Engineer: The target is an Actinomycetes protein containing the fourth winged-helix domain of elongation factor SelB: MFHAPDADELASLGLGTRELAAAERTGRLLRLHDGIVLLPTAPALAMRTLTRLEQPFTTSQAQQALNTTRRIVVPLLEYLDSRVWTRRLDANHRVVVGQNH

The starting binder is a nanobody: QVQLQESGGGLVQPGGSLRLSCAASGSISSLDYIGWYRQDPGKGRELVALIRRNGRLKYAGSVKGRFTISRDNAKNTVYLEMSSLKPEDTAVYYCNAMLKLSEYTVDLFWGQGTQVTVSS

Modelled complex:
Amino acid sequence: MFHAPDADELASLGLGTRELAAAERTGRLLRLHDGIVLLPTAPALAMRTLTRLEQPFTTSQAQQALNTTRRIVVPLLEYLDSRVWTRRLDANHRVVVGQNH
Amino acid sequence: QVQLQESGGGLVQPGGSLRLSCAASGSISSLDYIGWYRQDPGKGRELVALIRRNGRLKYAGSVKGRFTISRDNAKNTVYLEMSSLKPEDTAVYYCNAMLKLSEYTVDLFWGQGTQVTVSS
Repeated sequence: MFHAPDADELASLGLGTRELAAAERTGRLLRLHDGIVLLPTAPALAMRTLTRLEQPFTTSQAQQALNTTRRIVVPLLEYLDSRVWTRRLDANHRVVVGQNH
Repeated sequence: QVQLQESGGGLVQPGGSLRLSCAASGSISSLDYIGWYRQDPGKGRELVALIRRNGRLKYAGSVKGRFTISRDNAKNTVYLEMSSLKPEDTAVYYCNAMLKLSEYTVDLFWGQGTQVTVSS
């Protein structure tokens, strides 16, 4: 679920810059910074896991709970912050924020 | 709505001790956690210590063994006992609390901060 292809894997699937942009526009994938590509459902699924963590939670706890890597969890958490689904309290700690945002 | 007011900050020499207090305007026993963050000019904010509803404690590694958090539910007050203070402990210390309202909804509460300065 929270695993992302690297650049070589994307190329082998025929997903260059134009193809990624087209798929993103049609809602078939989500692009995060640093070239990370996930399914569009990944943020909502992450939130279901993160709400069950003891708050505040750390980046490492999120990585472990989502069974993923730092390469993926950091841009995913930053995306969640930008959506105001999480709020960063310090370099390592976040809370899940209300959905009224 | 819970209002938080810190007190007890000040100037202290290295190796000294201080006790910070955070008085809450309402019951702290219902909060999911209450505790302390600190902010150093030029660095970001960092968690120092917190105490959870069930009494479990969390400390930053940099303060373990030197700082002790405690609470008095009857007085709606949480304390941070700081000993063996170092210049790097110099910061504004903020009381922070959280109340979880639902699966995806929390209230966060912050005090105004109290300055701690460790300097010779």

Where does it sit?

Analyst: The site spans the target's helix at M47 to T51, its E54 to P56 loop, and strands and loops from R87 to Q99. Numbering is sequential along each chain, with no antibody scheme. All structures and binding effects here are predicted, not measured.

Engineer: In the binder's CDR3, Y104 packs against target M47, T51 and Q99, with a backbone hydrogen bond to G98. How does Y104M compare with the start?

Analyst: It probably underperforms. Methionine keeps T51 and the backbone bond but loses M47 and Q99, suggesting the broad ring covers this patch better.

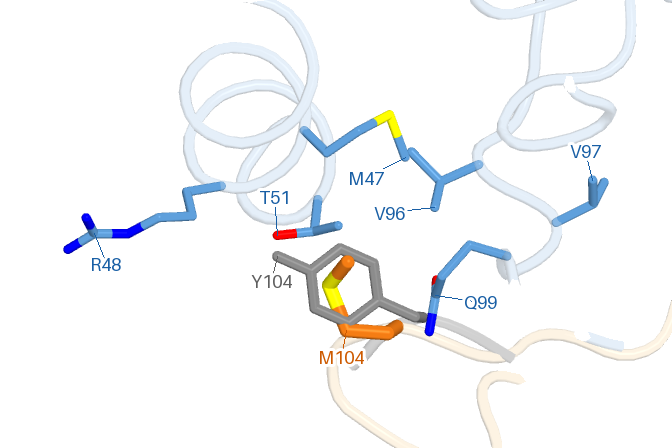
Y104M, old side chain gray and new orange, with target M47, T51 and Q99 in blue. Only one of the repeated predictions is pictured each time, with dashes for its possible hydrogen bonds; only those that persist from model to model count as bonds in the text.

Engineer: Binder V106 grazes target V95 through G98. Does V106I disrupt association?

Analyst: Yes, predicted association suffers. Isoleucine rests against V95 and V96, so contacts alone don't explain the loss.

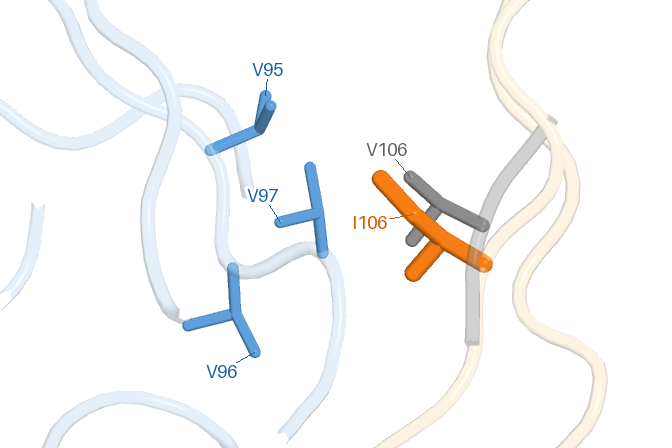
V106I beside target V95, V96 and V97.

Engineer: Binder K100 hydrogen-bonds to target T51's backbone. Is K100R a gain-of-binding mutation?

Analyst: No, it is predicted neutral, so lysine stays. Arginine only brushes T51 and Q55, suggesting that bond contributes little.

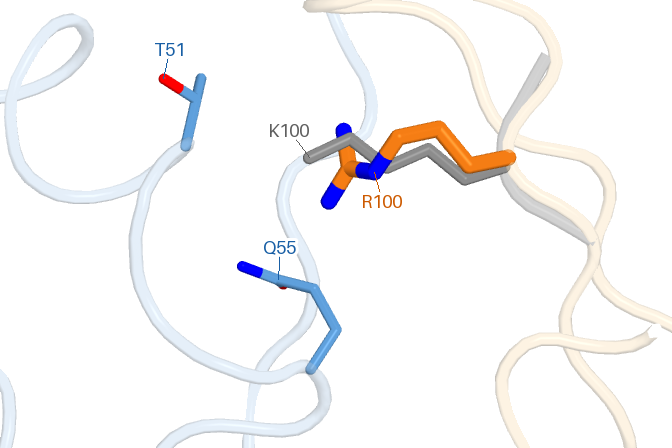
K100R beside target T51 and Q55.

Engineer: Binder K58 packs against and hydrogen-bonds to target H93, while T105 lies on target G98. Is K58I/T105S worth keeping?

Analyst: No, computed binding declines. Isoleucine has no stable partner, and serine just grazes target V97. Binder L108 gains target R87 and L89, but K100 loses target T51 and Y104 loses target M47. Either mutation could be responsible.

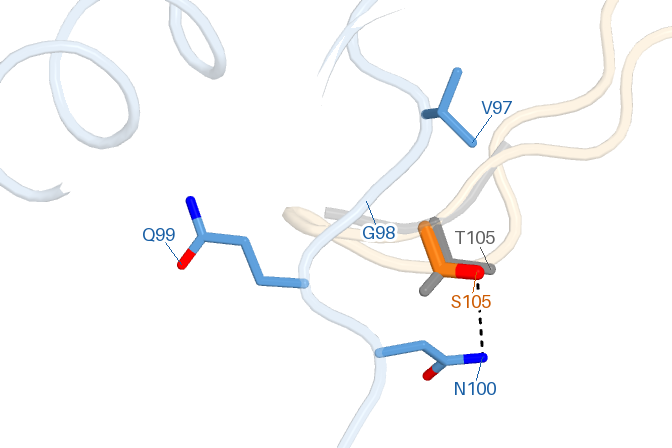
T105S beside target V97, G98 and Q99.

Engineer: In CDR2, R52 salt-bridges target E54 and hydrogen-bonds to Q55's backbone. Is R52D/T105V, which also changes the residue on target G98, the better binder?

Analyst: No, it is predicted far worse, with no reliable placement. Aspartate may repel E54, though its effect isn't isolated.

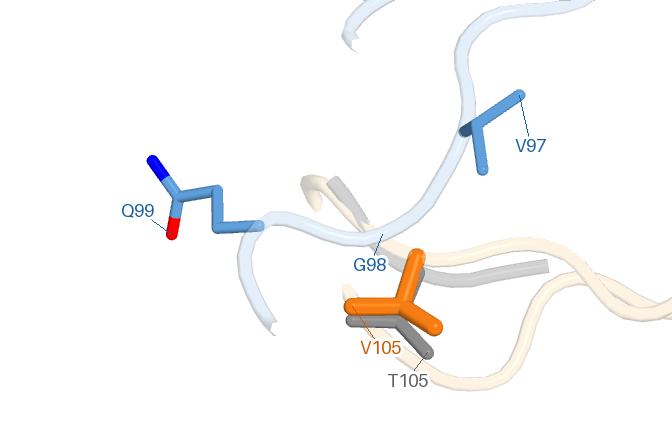
T105V laid onto the earlier pose, near target V97, G98 and Q99.

Engineer: In CDR1, Y33 lies against target Q55 and P56. If I introduce Y33R/K58F, also replacing target H93's lysine partner, does binding go down?

Analyst: Yes, predicted binding drops sharply, and no convincing complex emerges. Losing either ring packing on proline or lysine's hydrogen bond could contribute.

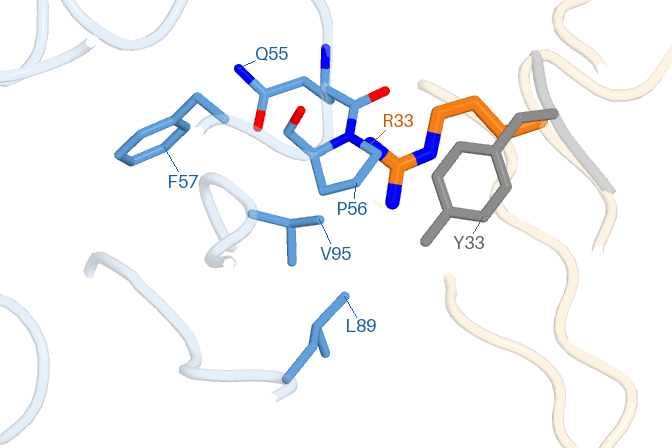
Y33R laid onto the earlier pose, near target Q55, P56 and V95.

Engineer: How does Y33F/K100N compare, altering that same ring and the lysine bonded to target T51?

Analyst: It probably underperforms by a wide margin. Its placement is uncertain, so contacts can't tell us whether the missing hydroxyl or shorter asparagine matters.

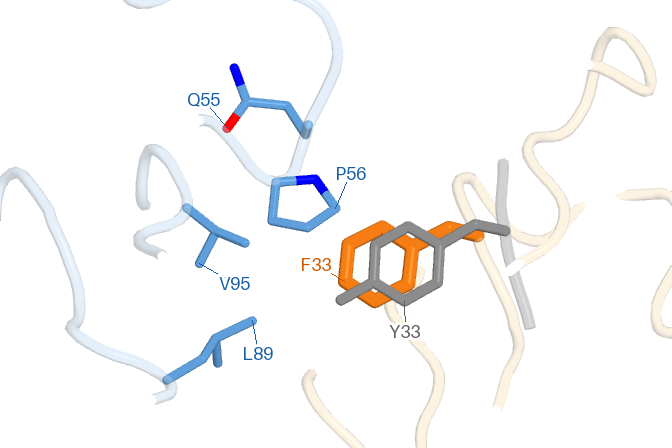
Y33F beside target Q55, P56 and V95.

Engineer: Binder L108 sits against target V95. Does L108F disrupt association?

Analyst: Yes, severely in the prediction, leaving no dependable pose. A rigid ring may not fit where leucine does.

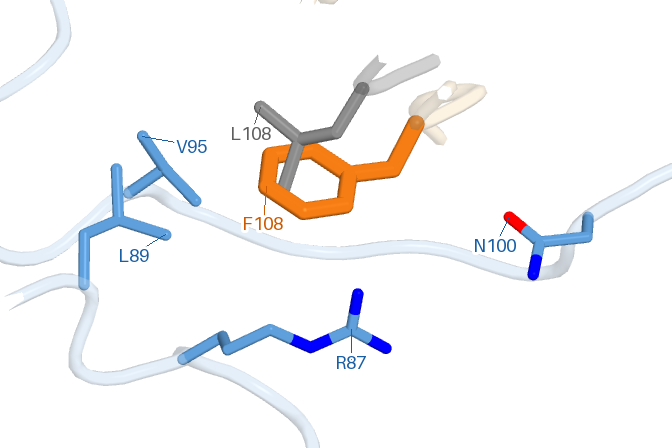
L108F beside target R87, L89 and V95.

Engineer: Y33F/Y104K changes the tyrosines on the target's P56 loop and helix. Does it gain binding?

Analyst: No, a large loss is expected, with no clear docking position. Lysine might be unwelcome near target R48, but Y33F could also contribute.

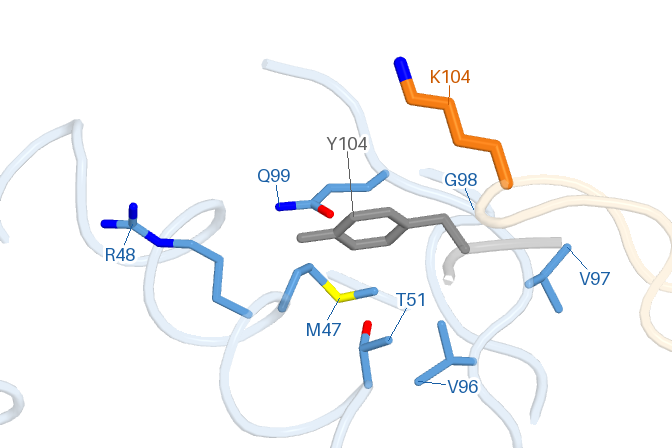
Y104K beside target M47, R48 and T51.

Engineer: Binder R56 also salt-bridges target E54. Is R56Y worth adopting?

Analyst: No, modelled binding declines steeply, without a trustworthy pose. Tyrosine cannot supply the positive charge, which likely matters here.

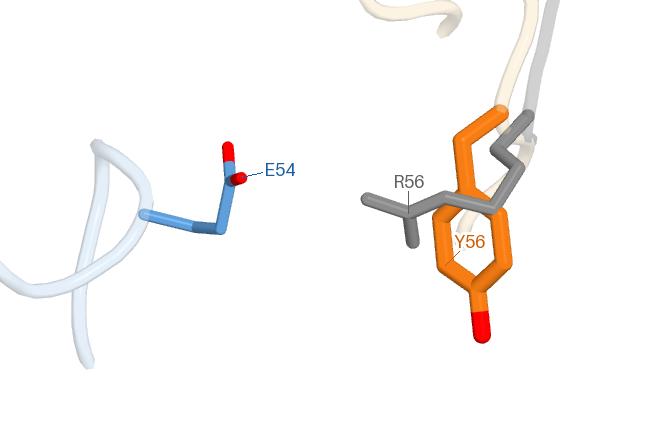
R56Y beside target E54.

Engineer: Binder T105 rests on target G98, and V106 skims the V95 stretch. Is T105R/V106G better than the start?

Analyst: Yes, it is predicted better and becomes the current lead. Arginine only brushes target V97 and G98, while glycine makes a backbone hydrogen bond with V97. Binder Y33 and M98 gain target V95, and Y104 gains target R48. Glycine's flexibility may let CDR3 settle closer, though neither mutation is tested alone.

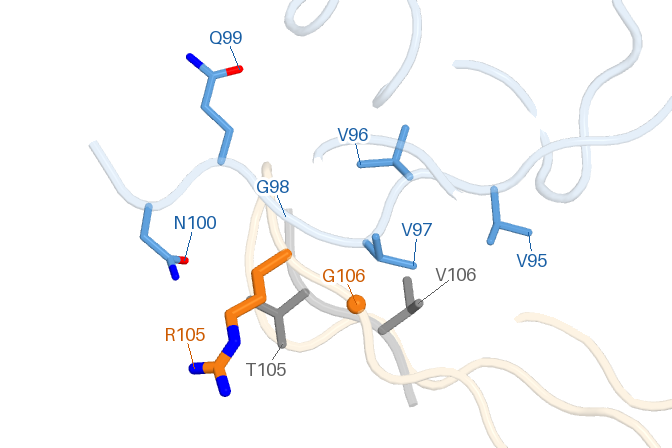
T105R/V106G beside target V95 through G98.

Engineer: Binder Y104 now covers target M47, R48, T51 and Q99. If I introduce Y104M here, does binding go down?

Analyst: Yes, predicted binding falls sharply. Methionine merely grazes target T51, V97 and G98, and binder K58 loses its packing on target H93. The ring seems to steady this version of the interface.

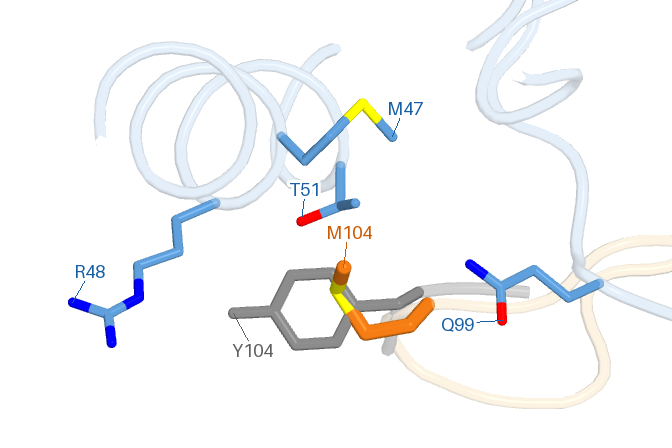
Y104M beside target M47, R48, T51 and Q99.

Engineer: Binder Y33 touches target Q55, P56 and V95, and G106 bonds to target V97. How does Y33A/G106T compare with the current lead?

Analyst: It probably underperforms. Threonine packs against target V95 and hydrogen-bonds to V96, but alanine holds no steady contact. Elsewhere, packing shifts toward target P56 and T51 and away from L89 and D90. Losing the ring or glycine's flexibility may outweigh the gains.

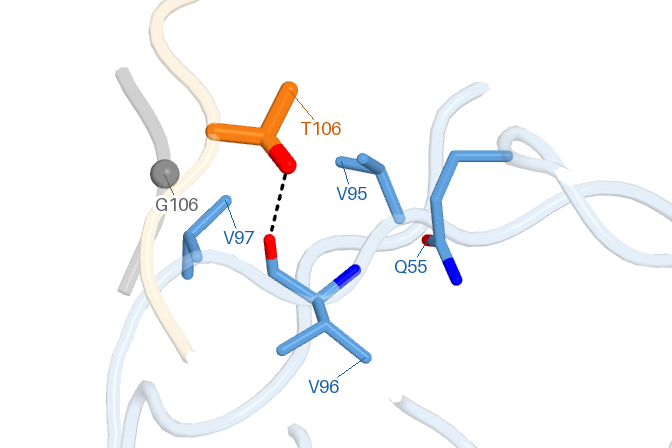
G106T beside target V95, V96 and V97.

Engineer: Binder L108 now nestles against target R87, L89 and V95. Does L108F disrupt association in this setting?

Analyst: Yes, the predicted disruption is again large, with no credible placement. That suggests shape matters beyond being hydrophobic.

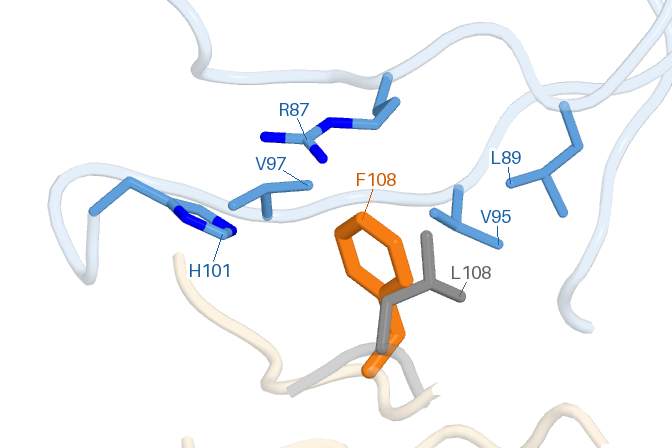
L108F beside target R87, L89 and V95.

Engineer: In CDR3, M98 contacts target Q55 and V95. Is M98Y a gain-of-binding mutation?

Analyst: Yes, it gains predicted binding and joins T105R/V106G in the current lead. Tyrosine keeps that packing and adds a hydrogen bond to target V96's backbone, plausibly anchoring the loop through its hydroxyl.

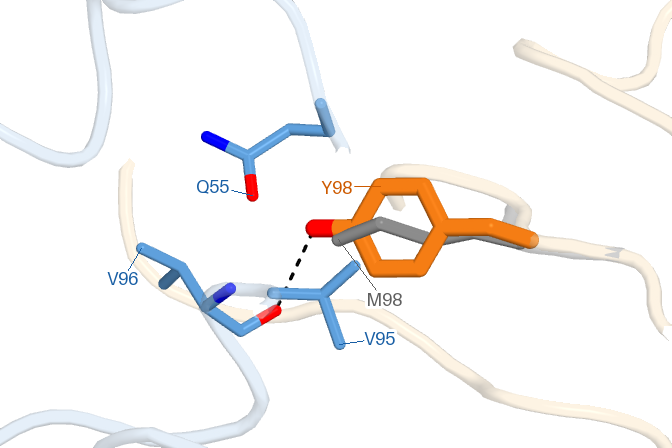
M98Y beside target Q55, V95 and V96.

Engineer: Binder Y104 still covers target M47, R48, T51 and Q99. Is Y104M worth keeping this round?

Analyst: Not especially. Computed binding barely changes, so tyrosine stays. Methionine holds M47 and R48, although binder K58 again loses its packing on target H93. Perhaps binder Y98 makes the loop less reliant on the ring at 104.

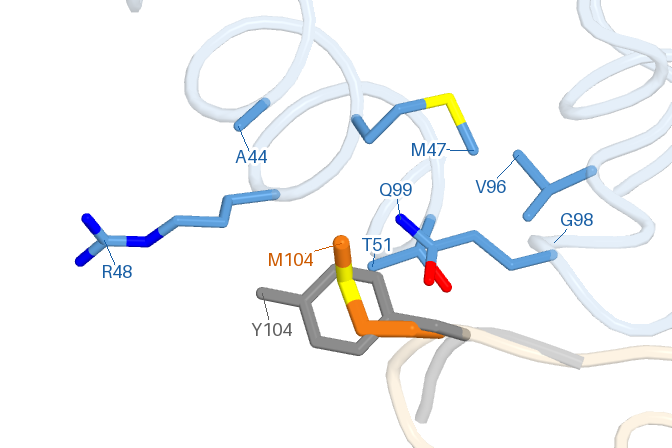
Y104M beside target M47, R48 and T51.

Engineer: Binder R52 packs against and salt-bridges target E54, and bonds to Q55's backbone. Is R52H the better binder?

Analyst: No, it is predicted comparable and isn't kept. Histidine retains only the E54 packing, so this salt bridge looks dispensable, perhaps because binder R56 still supplies charge.

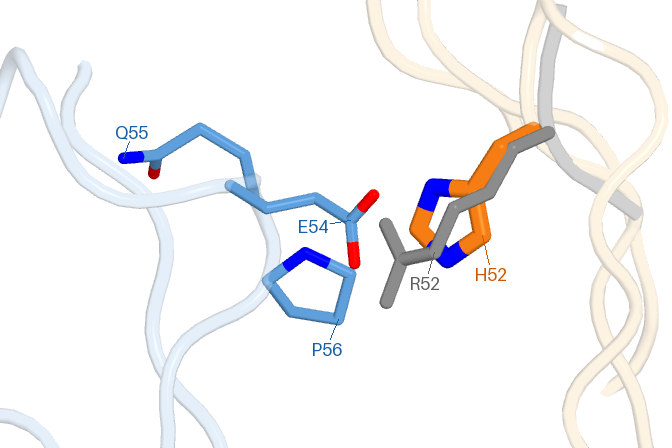
R52H beside target E54, Q55 and P56.

Engineer: Binder K100 still bonds to target T51's backbone. If I introduce K100R now, does binding go down?

Analyst: No, it is expected to hold steady, and lysine stays. Arginine makes the same bond this time, but the similar outcome with or without it suggests a minor role.

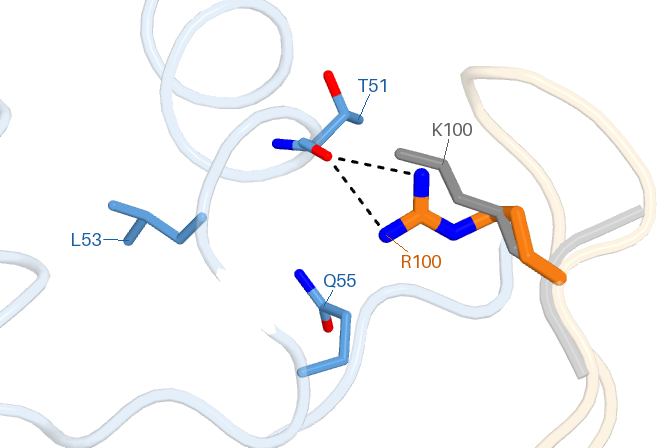
K100R beside target T51, L53 and Q55.

Engineer: Which design comes out best overall?

Analyst: M98Y/T105R/V106G, predicted to bind far better than the start, with moderate confidence in its interface: QVQLQESGGGLVQPGGSLRLSCAASGSISSLDYIGWYRQDPGKGRELVALIRRNGRLKYAGSVKGRFTISRDNAKNTVYLEMSSLKPEDTAVYYCNAYLKLSEYRGDLFWGQGTQVTVSS

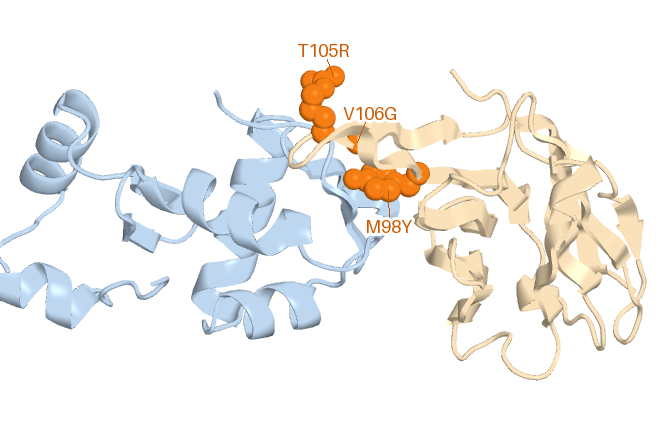
The final complex, target pale blue and binder pale orange, with M98Y/T105R/V106G as orange spheres.

Engineer: What does this target want from a binder?

Analyst: The predictions favor packing around target V95 and hydrogen bonds to the neighboring backbone. On the binder, that means tyrosine at 98, leucine at 108, and glycine at 106, tested only alongside R105. They also favor a positive residue at binder 56 facing target E54, and Y104 across the target's helix, though methionine can substitute once Y98 is present. Keeping binder Y33 on target P56 and K58 on target H93 looks sensible, but that rests on paired mutations. Binder 52 tolerates histidine, and 100 tolerates arginine.

The predictions argue against phenylalanine at binder 108, tyrosine at 56 and isoleucine at 106. Less certainly, they discourage placing an acidic side chain near target E54 or lysine against the target's helix at binder 104.